# Reading a minibinder's interface with a phage tail assembly protein

We begin with a 64-residue minibinder, a short loop followed by two helices, lying against a largely helical face of its target, a phage tail assembly protein from Burkholderiales. Every structure and outcome we discuss is a computer prediction, and none is a laboratory measurement.

The target, possibly one domain of the full protein: MEPITHTLKHPVELKNKDGDVIETITELQLKRFKGADIRAIGNAKSKGEGEMMAVMISRSAGIPPSTFDQLDGEDVTEVGVLVAGFIGGALQIGVT

The starting design: ESRSFSREEMRRALREFERYYEEFERRKEEVRRGDDGDEEEIEELETLADALKVVIGALERALR

Predicted starting complex, target first:
Amino acid sequence: MEPITHTLKHPVELKNKDGDVIETITELQLKRFKGADIRAIGNAKSKGEGEMMAVMISRSAGIPPSTFDQLDGEDVTEVGVLVAGFIGGALQIGVT
Amino acid sequence: ESRSFSREEMRRALREFERYYEEFERRKEEVRRGDDGDEEEIEELETLADALKVVIGALERALR
């Protein structure tokens, strides 16, 4: 199982309750899904496509939804493509 | 310094994910027609197909 490292085009600043920056996230480590992650993605389906995207990326990157909410749209799209590749990998029987 | 996906890379991904989506749908139908149609397997295949559809939509919007 090989995680993919994705460098964010727009780093995310994590802030405390007072608004002070306590950490800056510059990259995400994206992991393949376990069965529990797939269940979580399925549970998000009734809440809409946005929630499904949020759950997919949050589970793969190991980040909370509040951090996902801070990601730039360009980074969301690029990370989405990478994690969708993991989903397609479930069909790679006999392809190569 | 990181590099953005090119538009050509995005179009290739879109075509690939559309093929995967169609294959998940076919496999879901095959499982339904089987003697022991496993409801949990069907739900998993549906989830994977729906997840691909979400990303396909995002790619289509980015390519406009």
């Amino acid at each position: 199982m090989e995680p993919i490292t994705h460098t964010l085009k727009h780093p995310v600043e994590l802030k405390n309750k007072d608004g002070d920056v306590i950490e800056t996230i510059t990259e995400l480590q994206l992991k393949r899904f376990k069965g529990a992650d797939i269940r979580a993605i399925g549970n998000a389906k009734s809440k809409g496509e946005g929630e499904m995207m949020a759950v997919m990326i949050s589970r793969s990157a190991g980040i909370p939804p509040s951090t996902f909410d801070q990601l730039d749209g360009e980074d969301v799209t690029e990370v989405g493509v990478l994690v969708a590749g993991f989903i397609g990998g479930a069909l790679q029987i006999g392809v190569t | 310094e990181s590099r953005s996906f090119s538009r050509e890379e995005m179009r290739r991904a879109l075509r690939e994910f559309e093929r995967y989506y169609e294959e998940f749908e076919r496999r879901k139908e095959e499982v339904r027609r089987g003697d022991d149609g496993d409801e949990e397997e069907i739900e998993e295949l549906e989830t994977l197909a729906d997840a691909l559809k979400v990303v396909i939509g995002a790619l289509e919007r980015a390519l406009r």

The binder's first helix presents Phe17, Tyr20, Glu23 and Phe24 to a mostly nonpolar stretch of the target, from Val81 to Leu91. Its second helix covers the target's Ile38, Met52, Met56 and their neighbours, while binder Glu46 and Asp50 form salt bridges with target Lys45. The opening loop contributes Phe5. We compare each variant with the best design up to that point, which we call the working design.

## Ala58→Thr

Our first mutation is Ala58→Thr, in the second helix, and predicted binding is unchanged. Alanine only grazes the target's Met53 and Thr77. The larger threonine settles against Thr77, but binder Val55 loses its contact with target Val81. The gain and loss may offset each other, and we keep alanine.

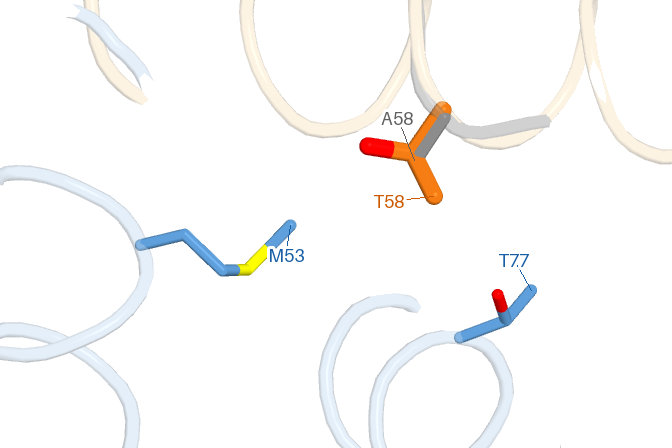
Ala58→Thr beside target Met53 and Thr77, with the old side chain in gray, the new one in orange and target residues in blue. Dashes in these pictures mark polar contacts in a single prediction; only those that persist from model to model count as bonds in the text.

## Arg3→Gln

In the opening loop, Arg3→Gln ranks about level with the working design. Both side chains merely brush the target's Lys9. Binder Ser4 gains a hydrogen bond to that lysine, but neither this bond nor the removal of a nearby positive charge brings a detectable benefit. Arginine stays.

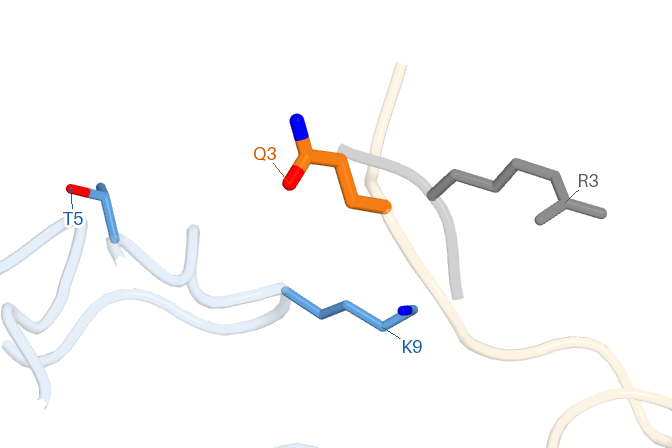
Arg3→Gln, shown with target Thr5 and Lys9.

## Thr47→Ser

Thr47→Ser, in the second helix, ranks worse. Threonine nestles against the target's Ile38, Ile41 and Gly42, whereas serine makes only glancing contact with these and with Met52. Serine retains the hydroxyl but lacks the methyl group, so the likely cost is lost nonpolar packing. Glycine leaves a shallow hollow on a helix, and even a methyl can help fill it. We retain threonine.

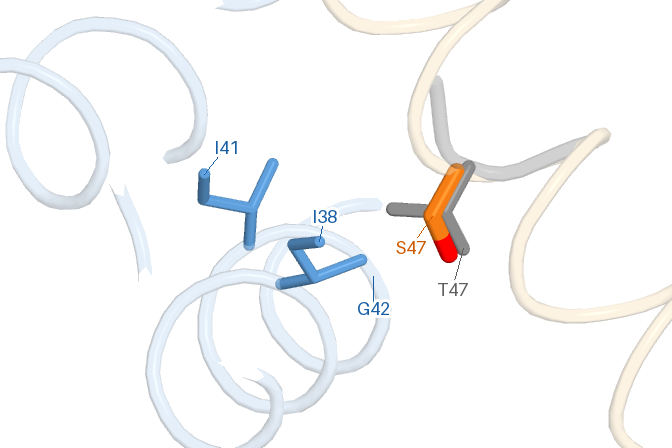
Thr47→Ser opposite target Ile38, Ile41 and Gly42.

## Arg3→Gly

Back in the loop, Arg3→Gly is predicted to be tolerated. A faint contact with the target's Lys9 gives way to equally faint ones with its His6 and Glu78, and binder Ser4 again forms a hydrogen bond to Lys9. Since the whole side chain can go, it probably contributes little. The working design stays as it is.

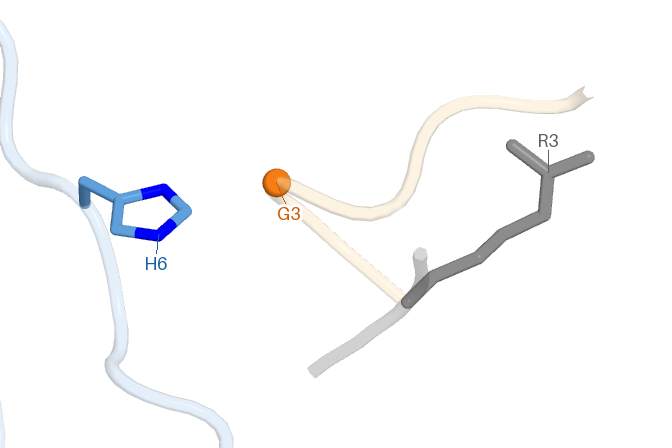
Arg3→Gly near target His6, with the old binder superimposed on the new pose.

## Leu48→Phe

With Leu48→Phe, in the second helix, predicted binding is unchanged. Leucine rests on the target's Ile38 and Ile87, and phenylalanine keeps both while reaching Ala90. There appears to be room for a ring here, but the extra reach earns nothing, so the mutation is not carried forward.

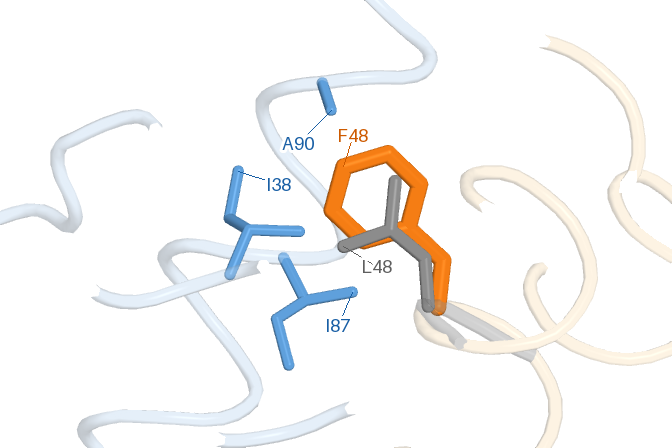
Leu48→Phe among target Ile38, Ile87 and Ala90.

## Phe5→Trp

The loop mutation Phe5→Trp is predicted to be damaging. Phenylalanine lies across the target's Glu78, Val81 and Leu82. Tryptophan keeps the first two but loses Leu82, and a new contact between binder Arg27 and target Leu91 does not compensate. The broader ring system probably fits this patch less snugly, and we stay with phenylalanine.

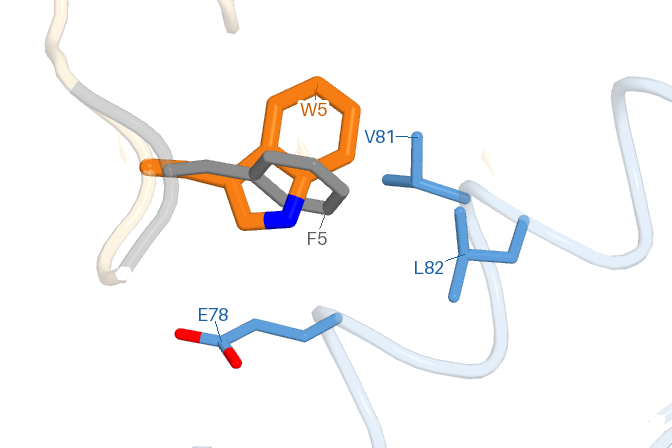
Phe5→Trp alongside target Glu78, Val81 and Leu82.

## Leu59→Phe

Toward the end of the second helix, Leu59→Phe ranks far worse. Locally we see a gain, since leucine contacts the target's Val81 and phenylalanine adds Thr77. But look along the helix: binder Glu46 loses its salt bridge to target Lys45, binder Asp50 leaves target Met52, and binder Val55 trades target Gly80 for Met53.

New contacts from the binder's Ser4 and Arg27 do not rescue the variant. A plausible reading is that the ring shifts how the whole helix sits. Leucine remains.

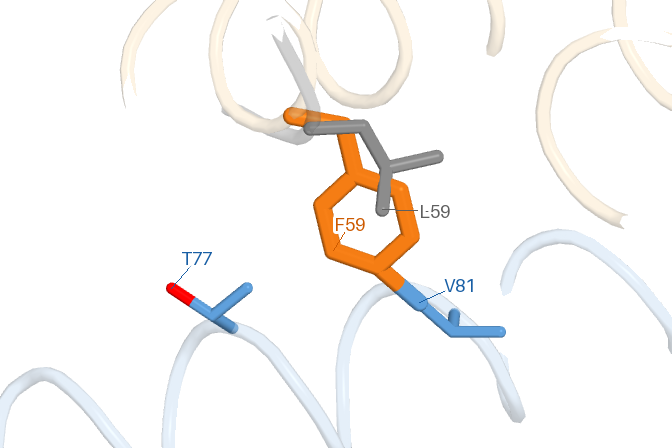
Leu59→Phe next to target Thr77 and Val81.

## Tyr20→Glu

Turning to the first helix, Tyr20→Glu leaves predicted binding unchanged. Tyrosine touches the target's Gly88 and Leu91, while glutamate keeps only Gly88. Exchanging an aromatic ring for a charged group is a substantial chemical change, so we can infer that the ring is dispensable here. With no gain, we do not adopt it.

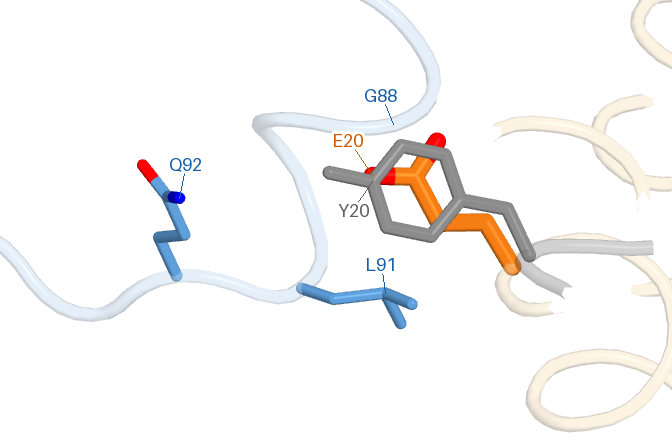
Tyr20→Glu with target Gly88, Leu91 and Gln92.

## Phe24→Val

One helical turn along, Phe24→Val greatly reduces predicted binding. Phenylalanine covers the target's Ile87 and Leu91, a natural pairing of nonpolar groups. With valine, the binder cannot be placed reliably on the target, so we have no new contacts to trust. The short, branched side chain probably cannot span this patch, and it is also less suited to a helix. We keep phenylalanine.

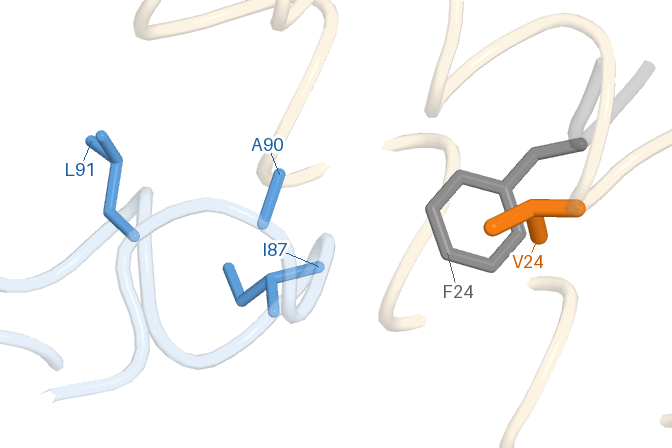
Phe24→Val, drawn with target Ile87, Ala90 and Leu91.

## Met10→Tyr

Early in the first helix, Met10→Tyr improves predicted binding. Methionine has no consistent contact with the target, whereas tyrosine reaches its Thr77 and Val81. A rigid ring plausibly covers these small side chains better than flexible methionine does, extending the aromatic group that binder Phe5 and Phe17 form around target Val81.

The hydrogen bond from binder Ser4 to target Lys9 also appears, but we have already seen it arise without benefit, so the ring is the likelier explanation. This variant becomes the working design.

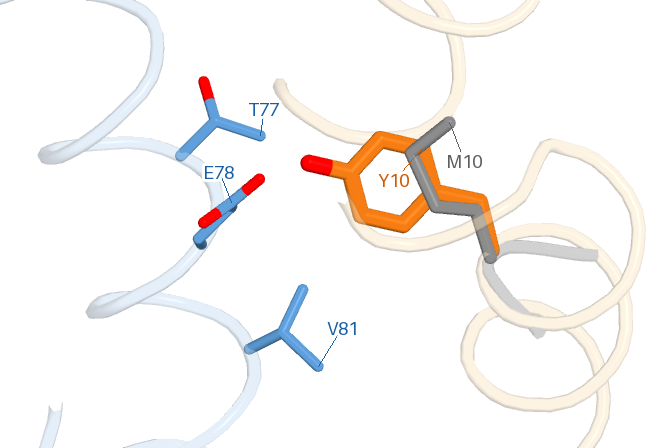
Met10→Tyr facing target Thr77, Glu78 and Val81.

## Ser2→Thr

With Tyr10 in place, the loop mutation Ser2→Thr ranks about the same. Serine sits against the target's Thr7, and threonine, despite its added methyl, only skims it. Loosening this peripheral contact seems to cost little. Serine stays.

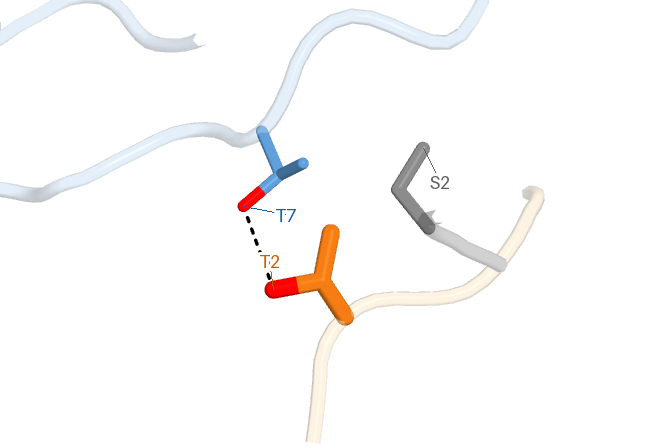
Ser2→Thr beside target Thr7, with the old binder overlaid on the new pose.

## Ala62→Ser

Near the binder's other end, Ala62→Ser is predicted to be tolerated. Both residues lie just within reach of the target's Thr77, and the new hydroxyl picks up no hydrogen bond across the interface. We leave alanine in place.

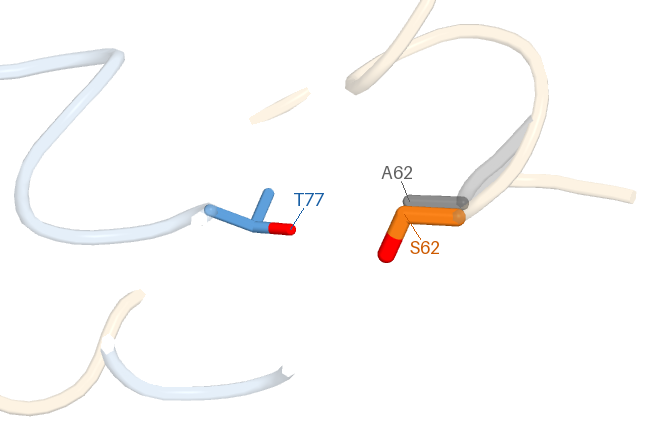
Ala62→Ser near target Thr77.

## Thr47→Pro

For Thr47→Pro, predicted binding is unchanged. In the current working design, threonine contacts the target's Ile41 and Gly42, while proline contacts Ile38 and Gly42. Elsewhere, binder Arg27, Leu45 and Leu48 gain target Val95, Gly94 and Phe33 respectively, and binder Phe24 loses target Ile87.

Proline usually disrupts a helix. Here its compact ring may supply the nonpolar surface that serine lacks, and the other adjustments may offset any strain. Threonine is retained.

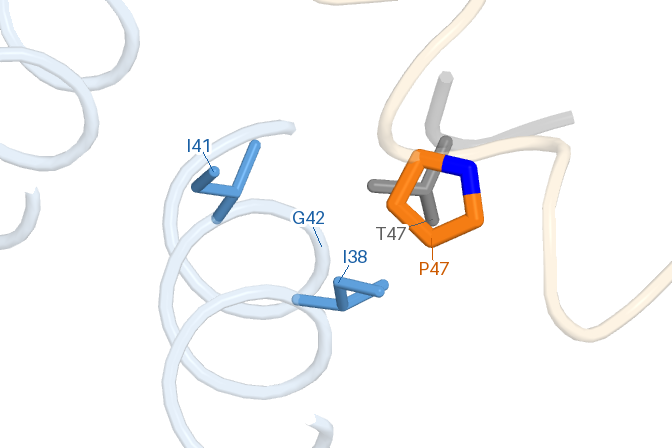
Thr47→Pro against target Ile38, Ile41 and Gly42.

## Ser2→Met

Ser2→Met ranks level with the working design. Like serine, methionine rests on the target's Thr7. Farther away, binder Arg27 comes to lie against target Leu91 and forms a hydrogen bond to its backbone, with no evident reward. The binder's second position seems permissive, and we continue with serine.

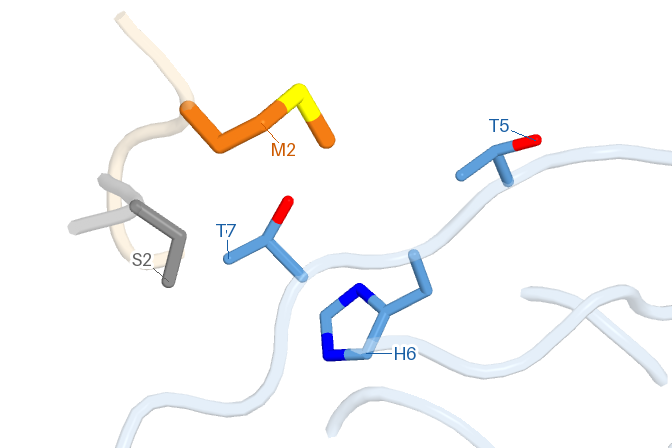
Ser2→Met with target Thr5, His6 and Thr7, the old binder aligned to the new pose.

## Thr47→Asp

With Thr47→Asp, predicted binding is reduced. Threonine meets the target's Ile41 and Gly42, but aspartate holds only Gly42. A carboxylate is costly to shield from water and offers little to an isoleucine. Taken together, serine, proline and aspartate suggest that this site needs a compact side chain with some nonpolar surface. Threonine stays.

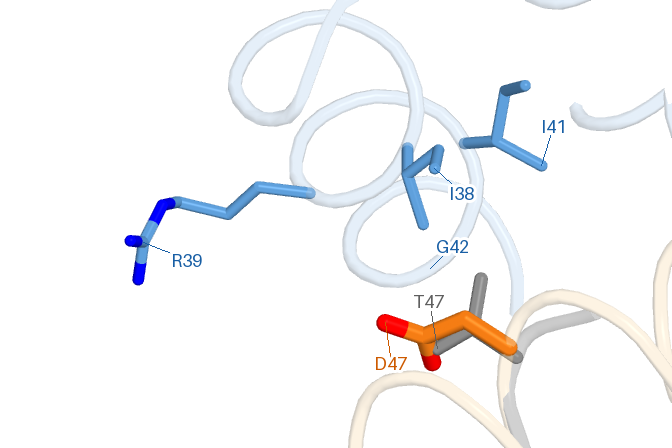
Thr47→Asp, shown with target Ile38, Arg39, Ile41 and Gly42.

## Tyr20→Asp

In the first helix, Tyr20→Asp is predicted to be advantageous. Tyrosine contacts the target's Gly88 and Leu91, and aspartate keeps only Leu91. The gains lie elsewhere: binder Arg27 leans on target Leu91 and donates a hydrogen bond to its backbone, while binder Leu52 reaches target Ala84.

Perhaps the shorter side chain lets its neighbours settle closer. That would fit the neutral result with the longer glutamate, although that variant lacks Tyr10. Yet the same Arg27 contacts bring no benefit with Ser2→Met, so the contacts do not fully explain the gain. Asp20 joins Tyr10 in the working design.

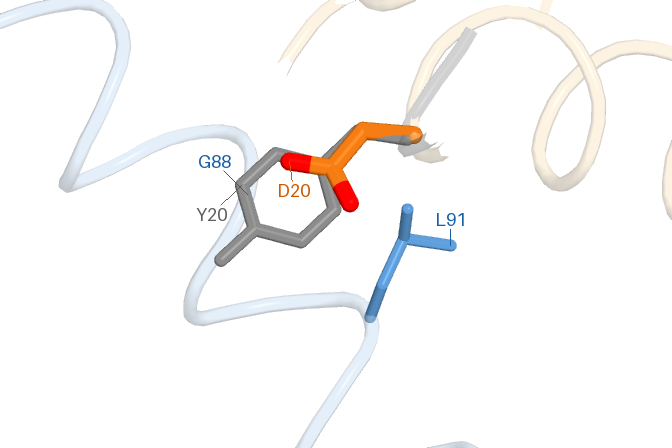
Tyr20→Asp beside target Gly88 and Leu91.

## Leu48→Lys

Leu48→Lys is predicted to be tolerated. Leucine touches the target's Ile38 and Ile87, while lysine retains Ile87, presumably through the hydrocarbon part of its side chain. Binder Asp20 gains target Gly88, and binder Arg27 loses both its packing and its hydrogen bond with target Leu91. This is another reason to doubt that Arg27 is decisive. We keep leucine.

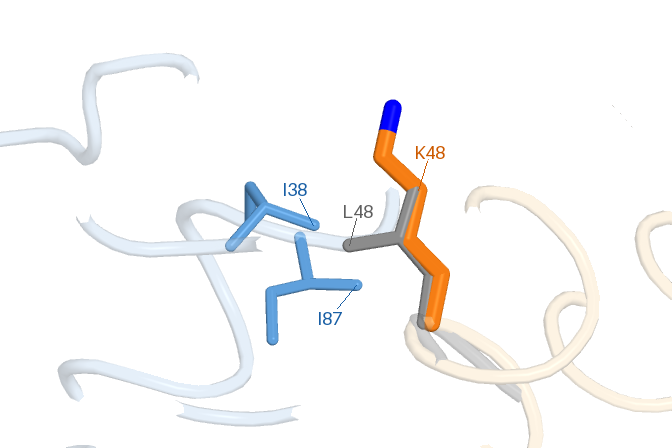
Leu48→Lys alongside target Ile38 and Ile87.

## Glu18→Gln

Glu18→Gln, in the first helix, leaves predicted binding unchanged. Neither side chain makes lasting contact with the target, which is probably why removing the charge matters little. Binder Ser2 loses a hydrogen bond to the backbone of target Thr7 at no apparent cost. Glutamate remains.

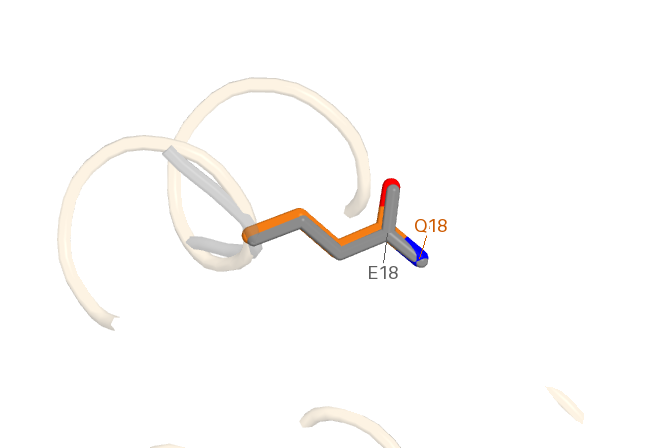
Glu18→Gln, with no target residue near enough to be drawn.

## Met10→Tyr/Tyr20→Asp

The best design overall carries Met10→Tyr/Tyr20→Asp. It ranks better than the starting design, and its interface is predicted with confidence.

Its sequence: ESRSFSREEYRRALREFERDYEEFERRKEEVRRGDDGDEEEIEELETLADALKVVIGALERALR

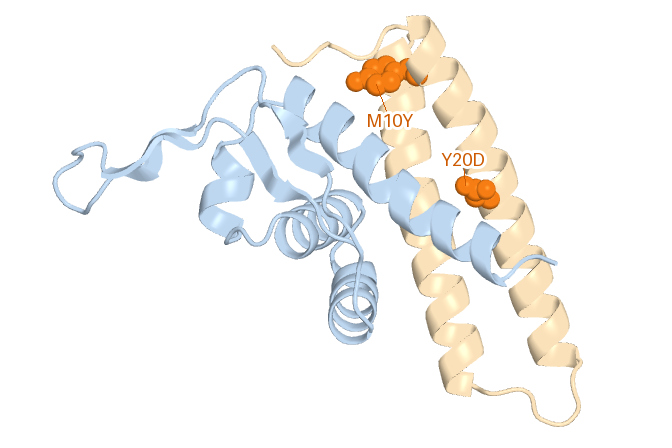
The whole final complex, with the target in pale blue, the binder in pale orange and the Met10→Tyr/Tyr20→Asp side chains as orange spheres.

## What this target wants from a binder

The predictions favor well-fitted nonpolar coverage of the target from Thr77 to Leu91. On the binder, that means phenylalanine at position 24 against target Ile87 and Leu91, with Phe5, Tyr10 and Leu59 gathered around target Val81. Binder position 47 does best with a compact, partly nonpolar residue such as threonine over target Gly42. At binder position 20, short aspartate is preferred to tyrosine.

The binder's Phe17, Ala51, Leu52, Val54 and Val55 complete the modelled nonpolar surface, and its Glu46 and Asp50 pair with target Lys45, although no variant tests these directly. Binder positions 2, 3, 18, 48, 58 and 62 accept the substitutions tried without gaining from them.

The predictions argue against shrinking the binder's Phe24 to valine, enlarging Phe5 to tryptophan or Leu59 to phenylalanine, and replacing Thr47 with serine or aspartate. They favor keeping side chains that already fit, and adding contact from a position that is not yet engaged with the target.